Q: The target is the polyisoprenoid-binding protein YceI from Pedobacter: MTKKLYQPKLPIYFRHLFVLIIICTAAGMDLHAQALYKLNGSKDNVVKISGKSNIHDWTMIAQNPVCEANFGAVSGESGVPKNLISLNFNVKAKNLKSESESMNNRTYKAIKADAYPDIDFKLREASVTPLQKNKFSVNATGTLTIAGVSKLITIQVIGEVSADNTILCTGQEKIKLTDYGIQPPSFMLGAMKVGNELTISFILNFKK

The starting minibinder is: NEKKKIIEEIEEELETLSADLRMVVEIYREVDREYRESGGNNPELESKLRRLRRIRRIIKKQMRYLESELRVLQQ

This is the structural model for those sequences.
Amino acid sequence: MTKKLYQPKLPIYFRHLFVLIIICTAAGMDLHAQALYKLNGSKDNVVKISGKSNIHDWTMIAQNPVCEANFGAVSGESGVPKNLISLNFNVKAKNLKSESESMNNRTYKAIKADAYPDIDFKLREASVTPLQKNKFSVNATGTLTIAGVSKLITIQVIGEVSADNTILCTGQEKIKLTDYGIQPPSFMLGAMKVGNELTISFILNFKK
Amino acid sequence: NEKKKIIEEIEEELETLSADLRMVVEIYREVDREYRESGGNNPELESKLRRLRRIRRIIKKQMRYLESELRVLQQ
């Protein structure tokens, strides 16, 4: 009877595979879940856009931002993350709000919100530097996309680890509208002209 | 139809001016609040309020002009 010519030696591969699976499962599952942070409730998070005009300084708030951050391994003693592996930030262009609905609608036209509904920042690389026991600095380089135009920017961020293991991130960045192909708008028969430079300020609370 | 295109252009401009009018009113309210909170003696804020009132008048004048043109074209 020659048809039992070969049956793979499952026991030997199975034993090695079994050990490998156990190691990967135990290490990967807990570490991965502990490393991923998301923004907490939206009322604690602030993304503010500030600018000037020849008549009145103005602000907008980006409502309902979404951000996921992978800090990787967190130091057990300091609570400070050792690096920032990835970060994806998103806000809807039509979630930019001021106290003026007229300003909102003009902003949406200027940034082509119907064609490009998402404003994104995607991290490319970062360096993390400890500052104090619970504080750290991040130099984050990534791609900011507005109105369909992507630019590489570098942002300095200050992080602080709270007693409940949340991470508070603050920073600001200046951008120019023309860098994103956006002509600074004018209003009121040309009487109000928006400045080209904006300041983006943020306070972001991350939790697991 | 050329007359229809002119009407549509006037209507679009009136919509833009109406939005500008709402915006100048909203800014005026914000600056006026700041002026009252400062005790009502701030020359910079007073100058802003005067400028905003002037802009509002200019917008309203242009809107009345275009509304008059629209009435003539729709007869």

A: All structures and binding effects here are predicted; none is measured.

Q: What is the predicted outcome of changing the binder's alanine 19 to threonine and aspartate 20 to serine?

A: Greatly impaired binding. In the first helix, Asp20 forms a salt bridge with target Arg106 and hydrogen-bonds to the backbone of target Met188, while Ala19 makes a backbone hydrogen bond to target Ser102. The variant has no reliable pose. Losing the charge may matter, but the changes are not separated.

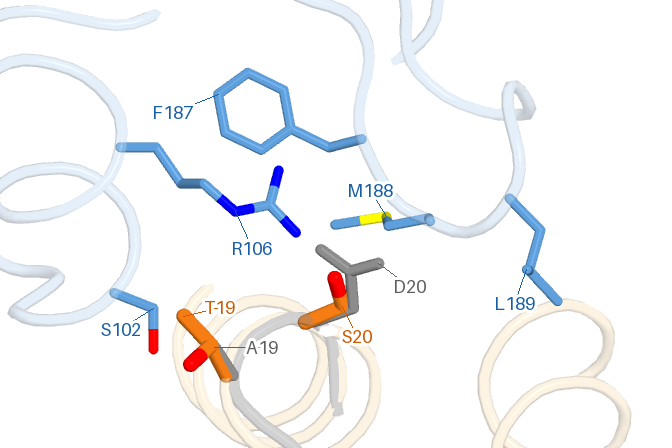
Aspartate 20 to serine and alanine 19 to threonine, overlaid on the earlier pose near target Ser102, Arg106 and Met188, with old side chains gray, new ones orange and target residues blue. In every panel, a dashed line is a polar contact in that particular model; the discussion ignores those that don't recur across predictions.

Q: Do threonine 16 to aspartate and methionine 23 to tryptophan give better predicted affinity?

A: Yes, better affinity. Thr16 only grazes target Arg106, whereas Asp16 forms a salt bridge with it. Trp23 keeps methionine's contacts with target Met103, Phe187 and Met188, trades Ser102 for Ser100 and reaches Met192. Its broad ring plausibly fills this hydrophobic patch better, though either change could be responsible. This variant becomes the template, the design that further changes build on.

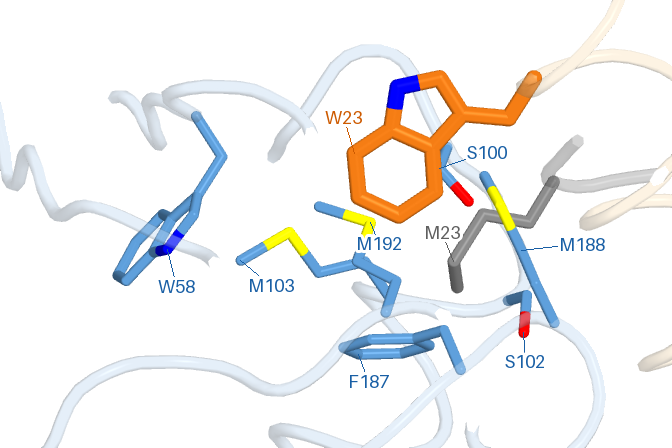
Methionine 23 to tryptophan among target Met103, Phe187, Met188 and Met192.

Q: Do alanine 19 to isoleucine and arginine 22 to lysine leave predicted affinity intact?

A: Yes, it is about the same. Ile19 lies against target Ser102 and Arg106 instead of Glu101 and Ser102, and Lys22, like the arginine, hardly meets the target. Nearby contacts shuffle without evident benefit, and the template stays.

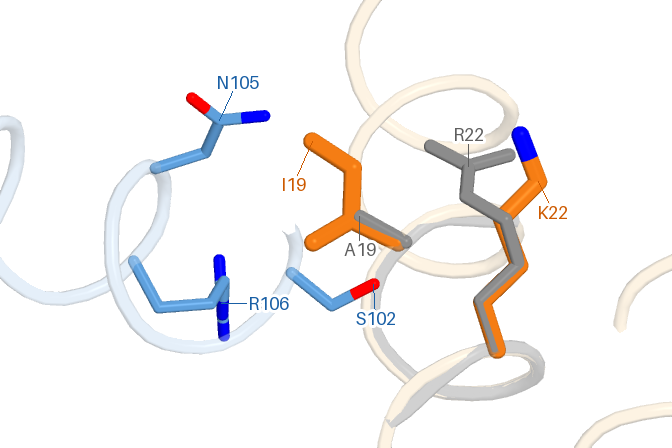
Alanine 19 to isoleucine and arginine 22 to lysine near target Ser102 and Arg106, with the old binder overlaid on the new pose.

Q: Characterise the predicted outcome of glutamate 26 to methionine.

A: Essentially unchanged binding. Methionine replaces a like-charge encounter with target Glu99 by packing against it. The binder's Asp16 loses its salt bridge, which may offset that relief. The change is not kept.

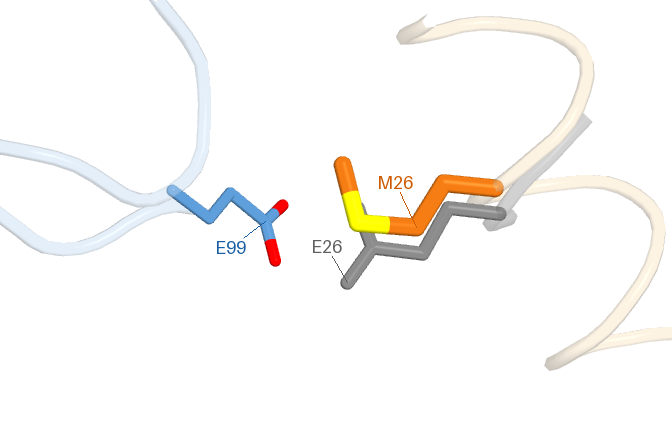
Glutamate 26 to methionine beside target Glu99.

Q: Do aspartate 20 to glutamate and isoleucine 55 to phenylalanine improve the template's predicted affinity?

A: No, it is far poorer, and no dependable pose emerges. In the template, Asp20 bonds to target Ser102, Arg106 and Met188, and the binder's Ile55, in the second helix, rests on target Met188 and Ala191. Either larger replacement might crowd this region.

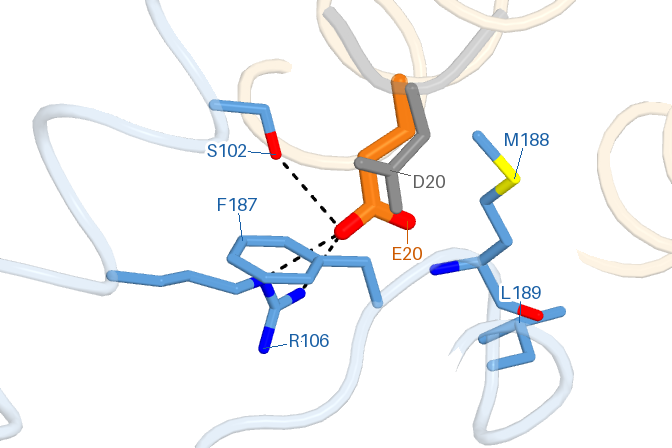
Aspartate 20 to glutamate near target Ser102, Arg106 and Met188.

Q: Does predicted affinity hold up with aspartate 16 to glutamate and aspartate 20 to glutamate?

A: No, it drops. Both glutamates still pair with target Arg106, but position 16 stops packing against it, and positions 19 and 20 lose their contacts with target Ser102. Reach seems to matter as well as charge. The milder loss hints that Phe55 contributed to the previous one.

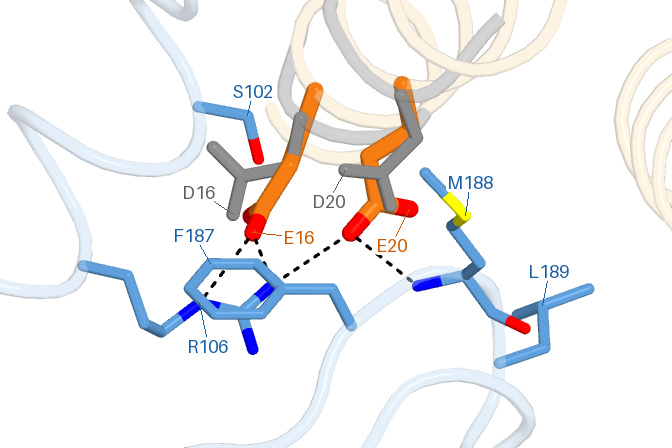
Aspartates 16 and 20 to glutamate near target Ser102, Arg106 and Met188.

Q: What is the predicted effect of isoleucine 58 to arginine?

A: Improved binding. Ile58, in the second helix, just brushes target Leu189. Arginine packs against that loop residue and hydrogen-bonds to its backbone, probably because it combines a long nonpolar stem with a hydrogen-donating tip. This becomes the template.

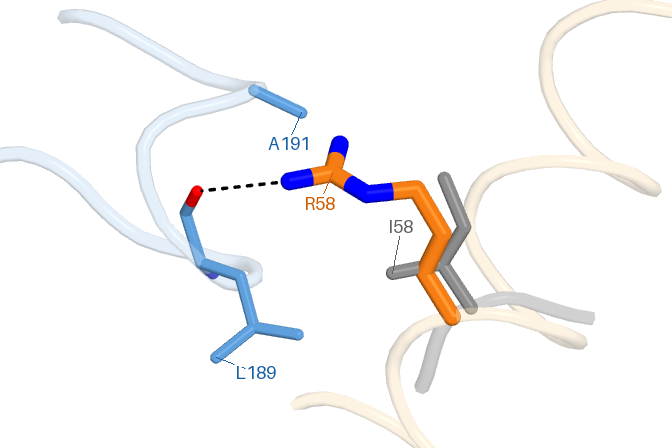
Isoleucine 58 to arginine beside target Leu189 and Ala191.

Q: On this template, does glutamate 26 to methionine give better predicted affinity?

A: No, about equal affinity. A glancing contact with target Glu99 becomes packing, apparently worth little by itself. Glu26 stays.

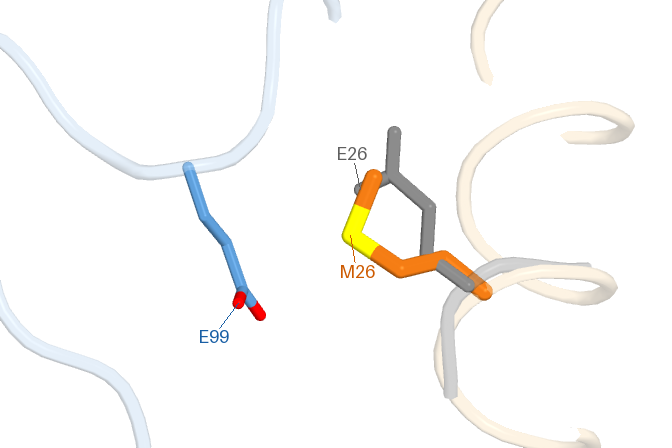
Glutamate 26 to methionine next to target Glu99.

Q: Do alanine 19 to leucine and valine 31 to threonine preserve predicted affinity?

A: Yes, it is intact. Leu19 gives up alanine's packing on target Glu101 and Ser102, only skimming Ser102 and Asn105. Position 31 has no lasting contact either way. The binder's Lys48 and Arg58 lose hydrogen bonds to the target backbone, so the contacts do not explain the tie. Neither change is kept.

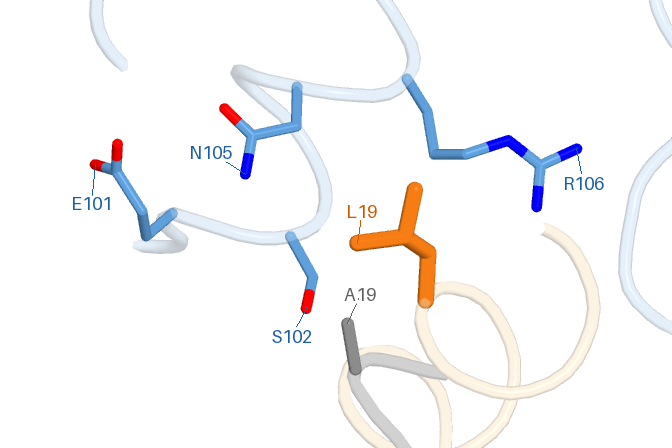
Alanine 19 to leucine near target Glu101, Ser102 and Asn105.

Q: Characterise the predicted outcome of alanine 19 to leucine with arginine 51 to phenylalanine.

A: Impaired binding. Leu19 leaves target Glu101 and lies against Ser102, Asn105 and Arg106, while Phe51 touches target Ile55 as arginine does. The contacts offer no clear cause, and the template stands.

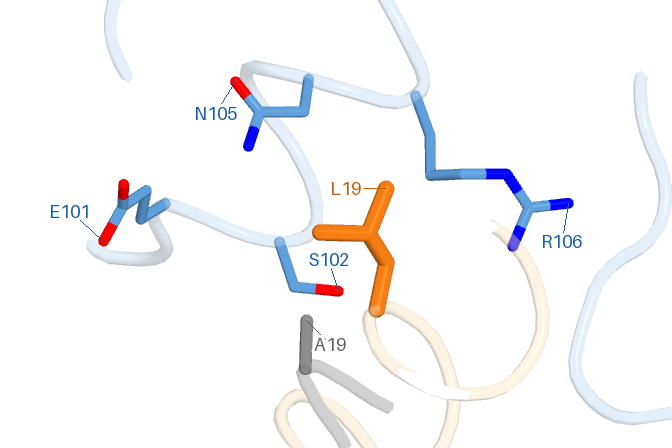
Alanine 19 to leucine near target Ser102, Asn105 and Arg106.

Q: Do isoleucine 27 to leucine and glutamate 30 to phenylalanine raise predicted affinity?

A: No, it is poorer. Both new residues pack against target His56, but Glu30's hydrogen bond to it disappears, as do Trp23's contacts with target Glu99. Those losses may outweigh removing Glu30's negative charge from beside Glu99.

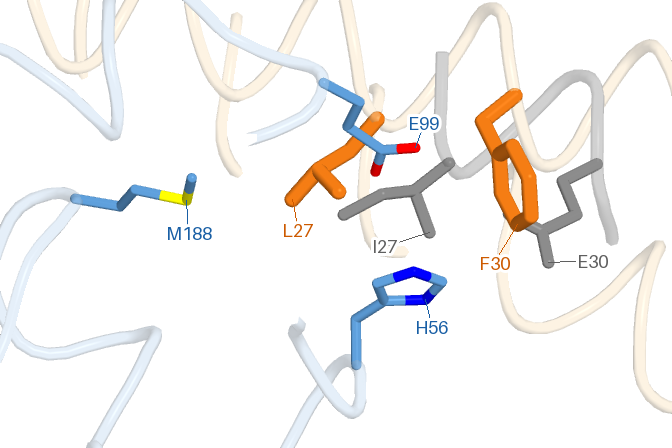
Isoleucine 27 to leucine and glutamate 30 to phenylalanine near target His56 and Glu99.

Q: Is predicted affinity intact after glutamate 12 to glycine and aspartate 20 to tyrosine?

A: No, it falls sharply, with no trustworthy pose. The changes remove the acids that pair with target Lys109 and Arg106, respectively. Glycine can also loosen a helix, and tyrosine may be too bulky for Asp20's place.

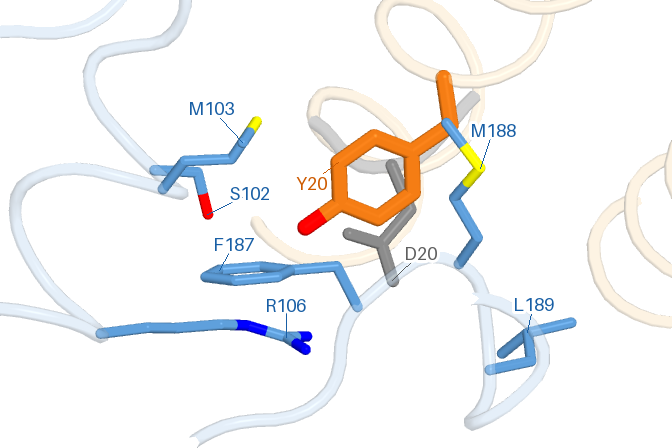
Aspartate 20 to tyrosine near target Ser102, Arg106 and Met188.

Q: What is the predicted outcome of arginine 51 to serine?

A: Binding is about unchanged. The short serine gives up arginine's packing against target Ile55, suggesting that this contact is dispensable. The template keeps Arg51.

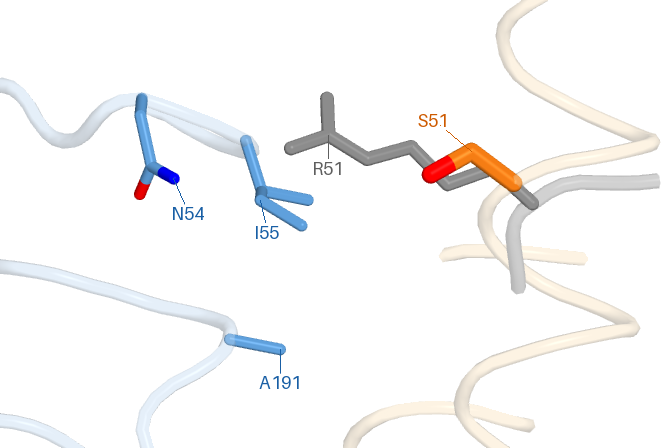
Arginine 51 to serine near target Asn54 and Ile55.

Q: Does leucine 52 to glutamate give better predicted affinity than the template has?

A: No, poorer affinity. Leu52 lightly touches target Ile55; glutamate makes no steady contact, and the binder's Lys48 loses its hydrogen bond to that residue's backbone. A charge here may disturb the binder's own helix packing, though that is an inference.

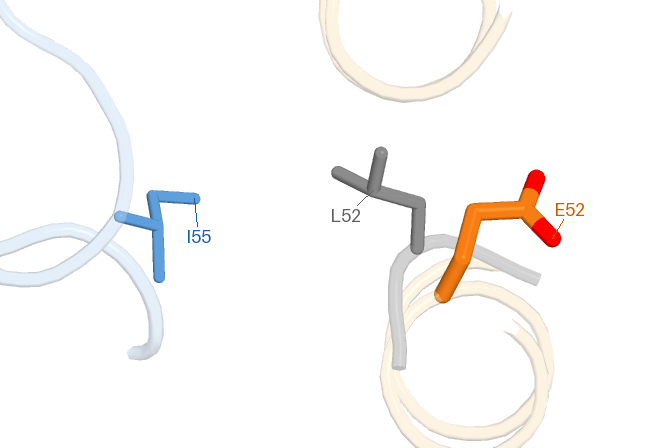
Leucine 52 to glutamate near target Ile55.

Q: Do valine 24 to asparagine and glutamate 26 to methionine leave predicted affinity intact?

A: It actually increases. Asn24 packs against target Met188 as valine does, Met26 rests on target Glu99, and the binder's Asp20 gains contact with target Phe187. Since Met26 alone makes little difference on this template, Asn24 or the combination seems responsible, perhaps through subtly different seating. Both enter the template.

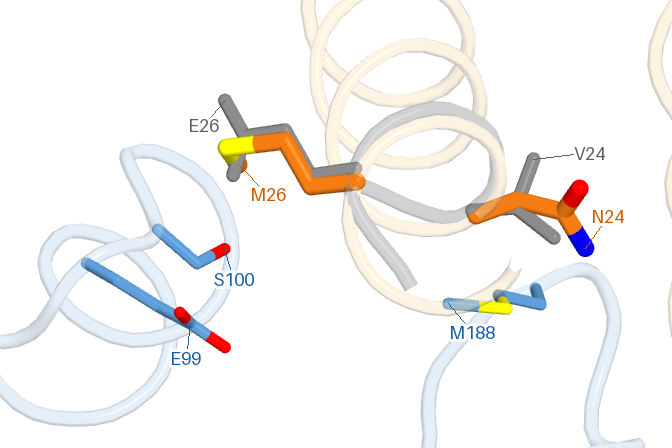
Valine 24 to asparagine and glutamate 26 to methionine near target Glu99, Ser100 and Met188.

Q: Characterise the predicted outcome of glutamate 44 to alanine with arginine 51 to phenylalanine.

A: Essentially unchanged binding. Position 44 stays clear of the target. Phe51 still touches target Ile55 but loses arginine's hydrogen bond to the backbone of target Asn54. Phenylalanine is tolerated here, so the earlier loss with Leu19 may depend on that pairing or template. Neither change is kept.

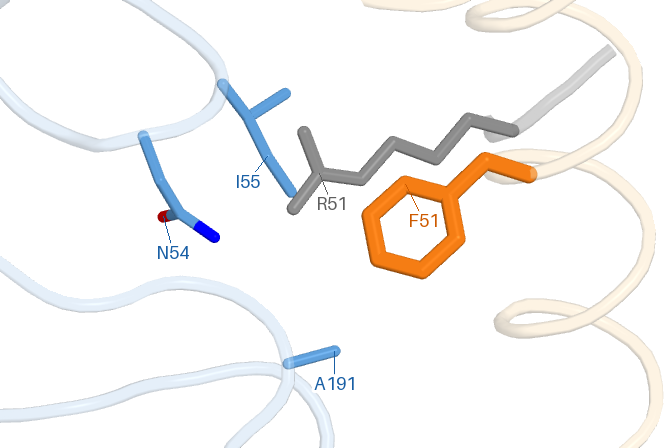
Arginine 51 to phenylalanine near target Asn54 and Ile55.

Q: Do glutamate 15 to asparagine and glutamine 62 to arginine improve predicted affinity?

A: No, it is about equal. Position 15 makes no steady contact, and Arg62 packs against target Leu189 as glutamine does, without the hydrogen bond seen at position 58. The template stays.

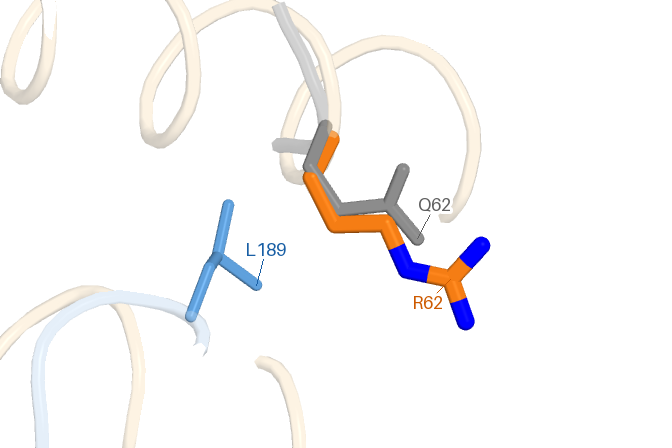
Glutamine 62 to arginine beside target Leu189.

Q: Do isoleucine 27 to valine and arginine 58 to glutamine preserve predicted affinity?

A: No, it drops. Val27 still meets target His56, but the shorter Gln58 loses the backbone hydrogen bond and most of the packing with target Leu189. That fits arginine's earlier benefit, although valine may share in the loss.

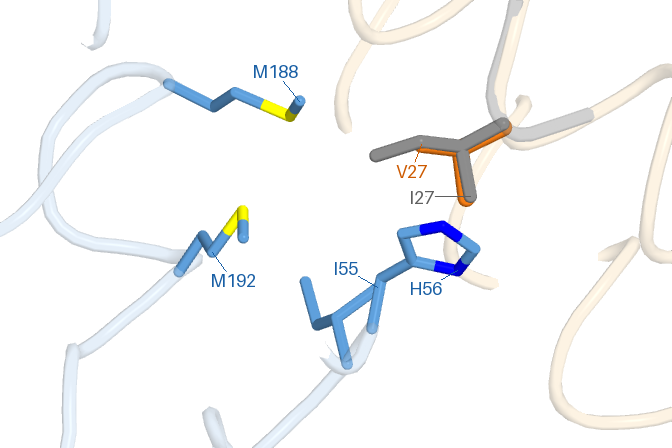
Isoleucine 27 to valine near target His56 and Met188.

Q: Which design is best overall?

A: The template carrying Asp16, Trp23, Asn24, Met26 and Arg58, predicted to bind far better than the start: NEKKKIIEEIEEELEDLSADLRWNVMIYREVDREYRESGGNNPELESKLRRLRRIRRRIKKQMRYLESELRVLQQ

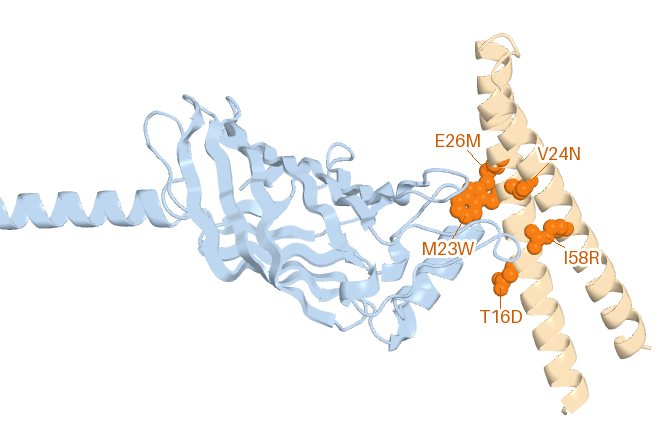
The final complex, with the target pale blue, the binder pale orange and side chains that differ from the start as orange spheres.

Q: What does this target want from a binder?

A: The predictions favor a binder that surrounds the target loop from Phe187 to Met192. On the first helix, they favor a short acid at 20, bonded to target Ser102, Arg106 and the Met188 backbone, and a large aromatic at 23, against target Met103, Phe187, Met188 and Met192. Trp23 arrives together with Asp16, whose salt bridge does not persist in the final model, and Asn24 helps at least alongside Met26.

On the second helix, they favor a long hydrogen-bond donor at 58 for target Leu189, with the binder's Ile55 and Ile59 against target Met188. Toward the edges, Ile27 and Glu30 meet target His56, and Glu12 pairs with target Lys109.

They argue against replacing Asp20, since every variant that does so fares worse, though always with a second change. They also disfavor glutamate at 52 and the paired replacements at 27 and 30 or 27 and 58, while larger residues at 19 and substitutions at 51 or 62 bring no predicted gain.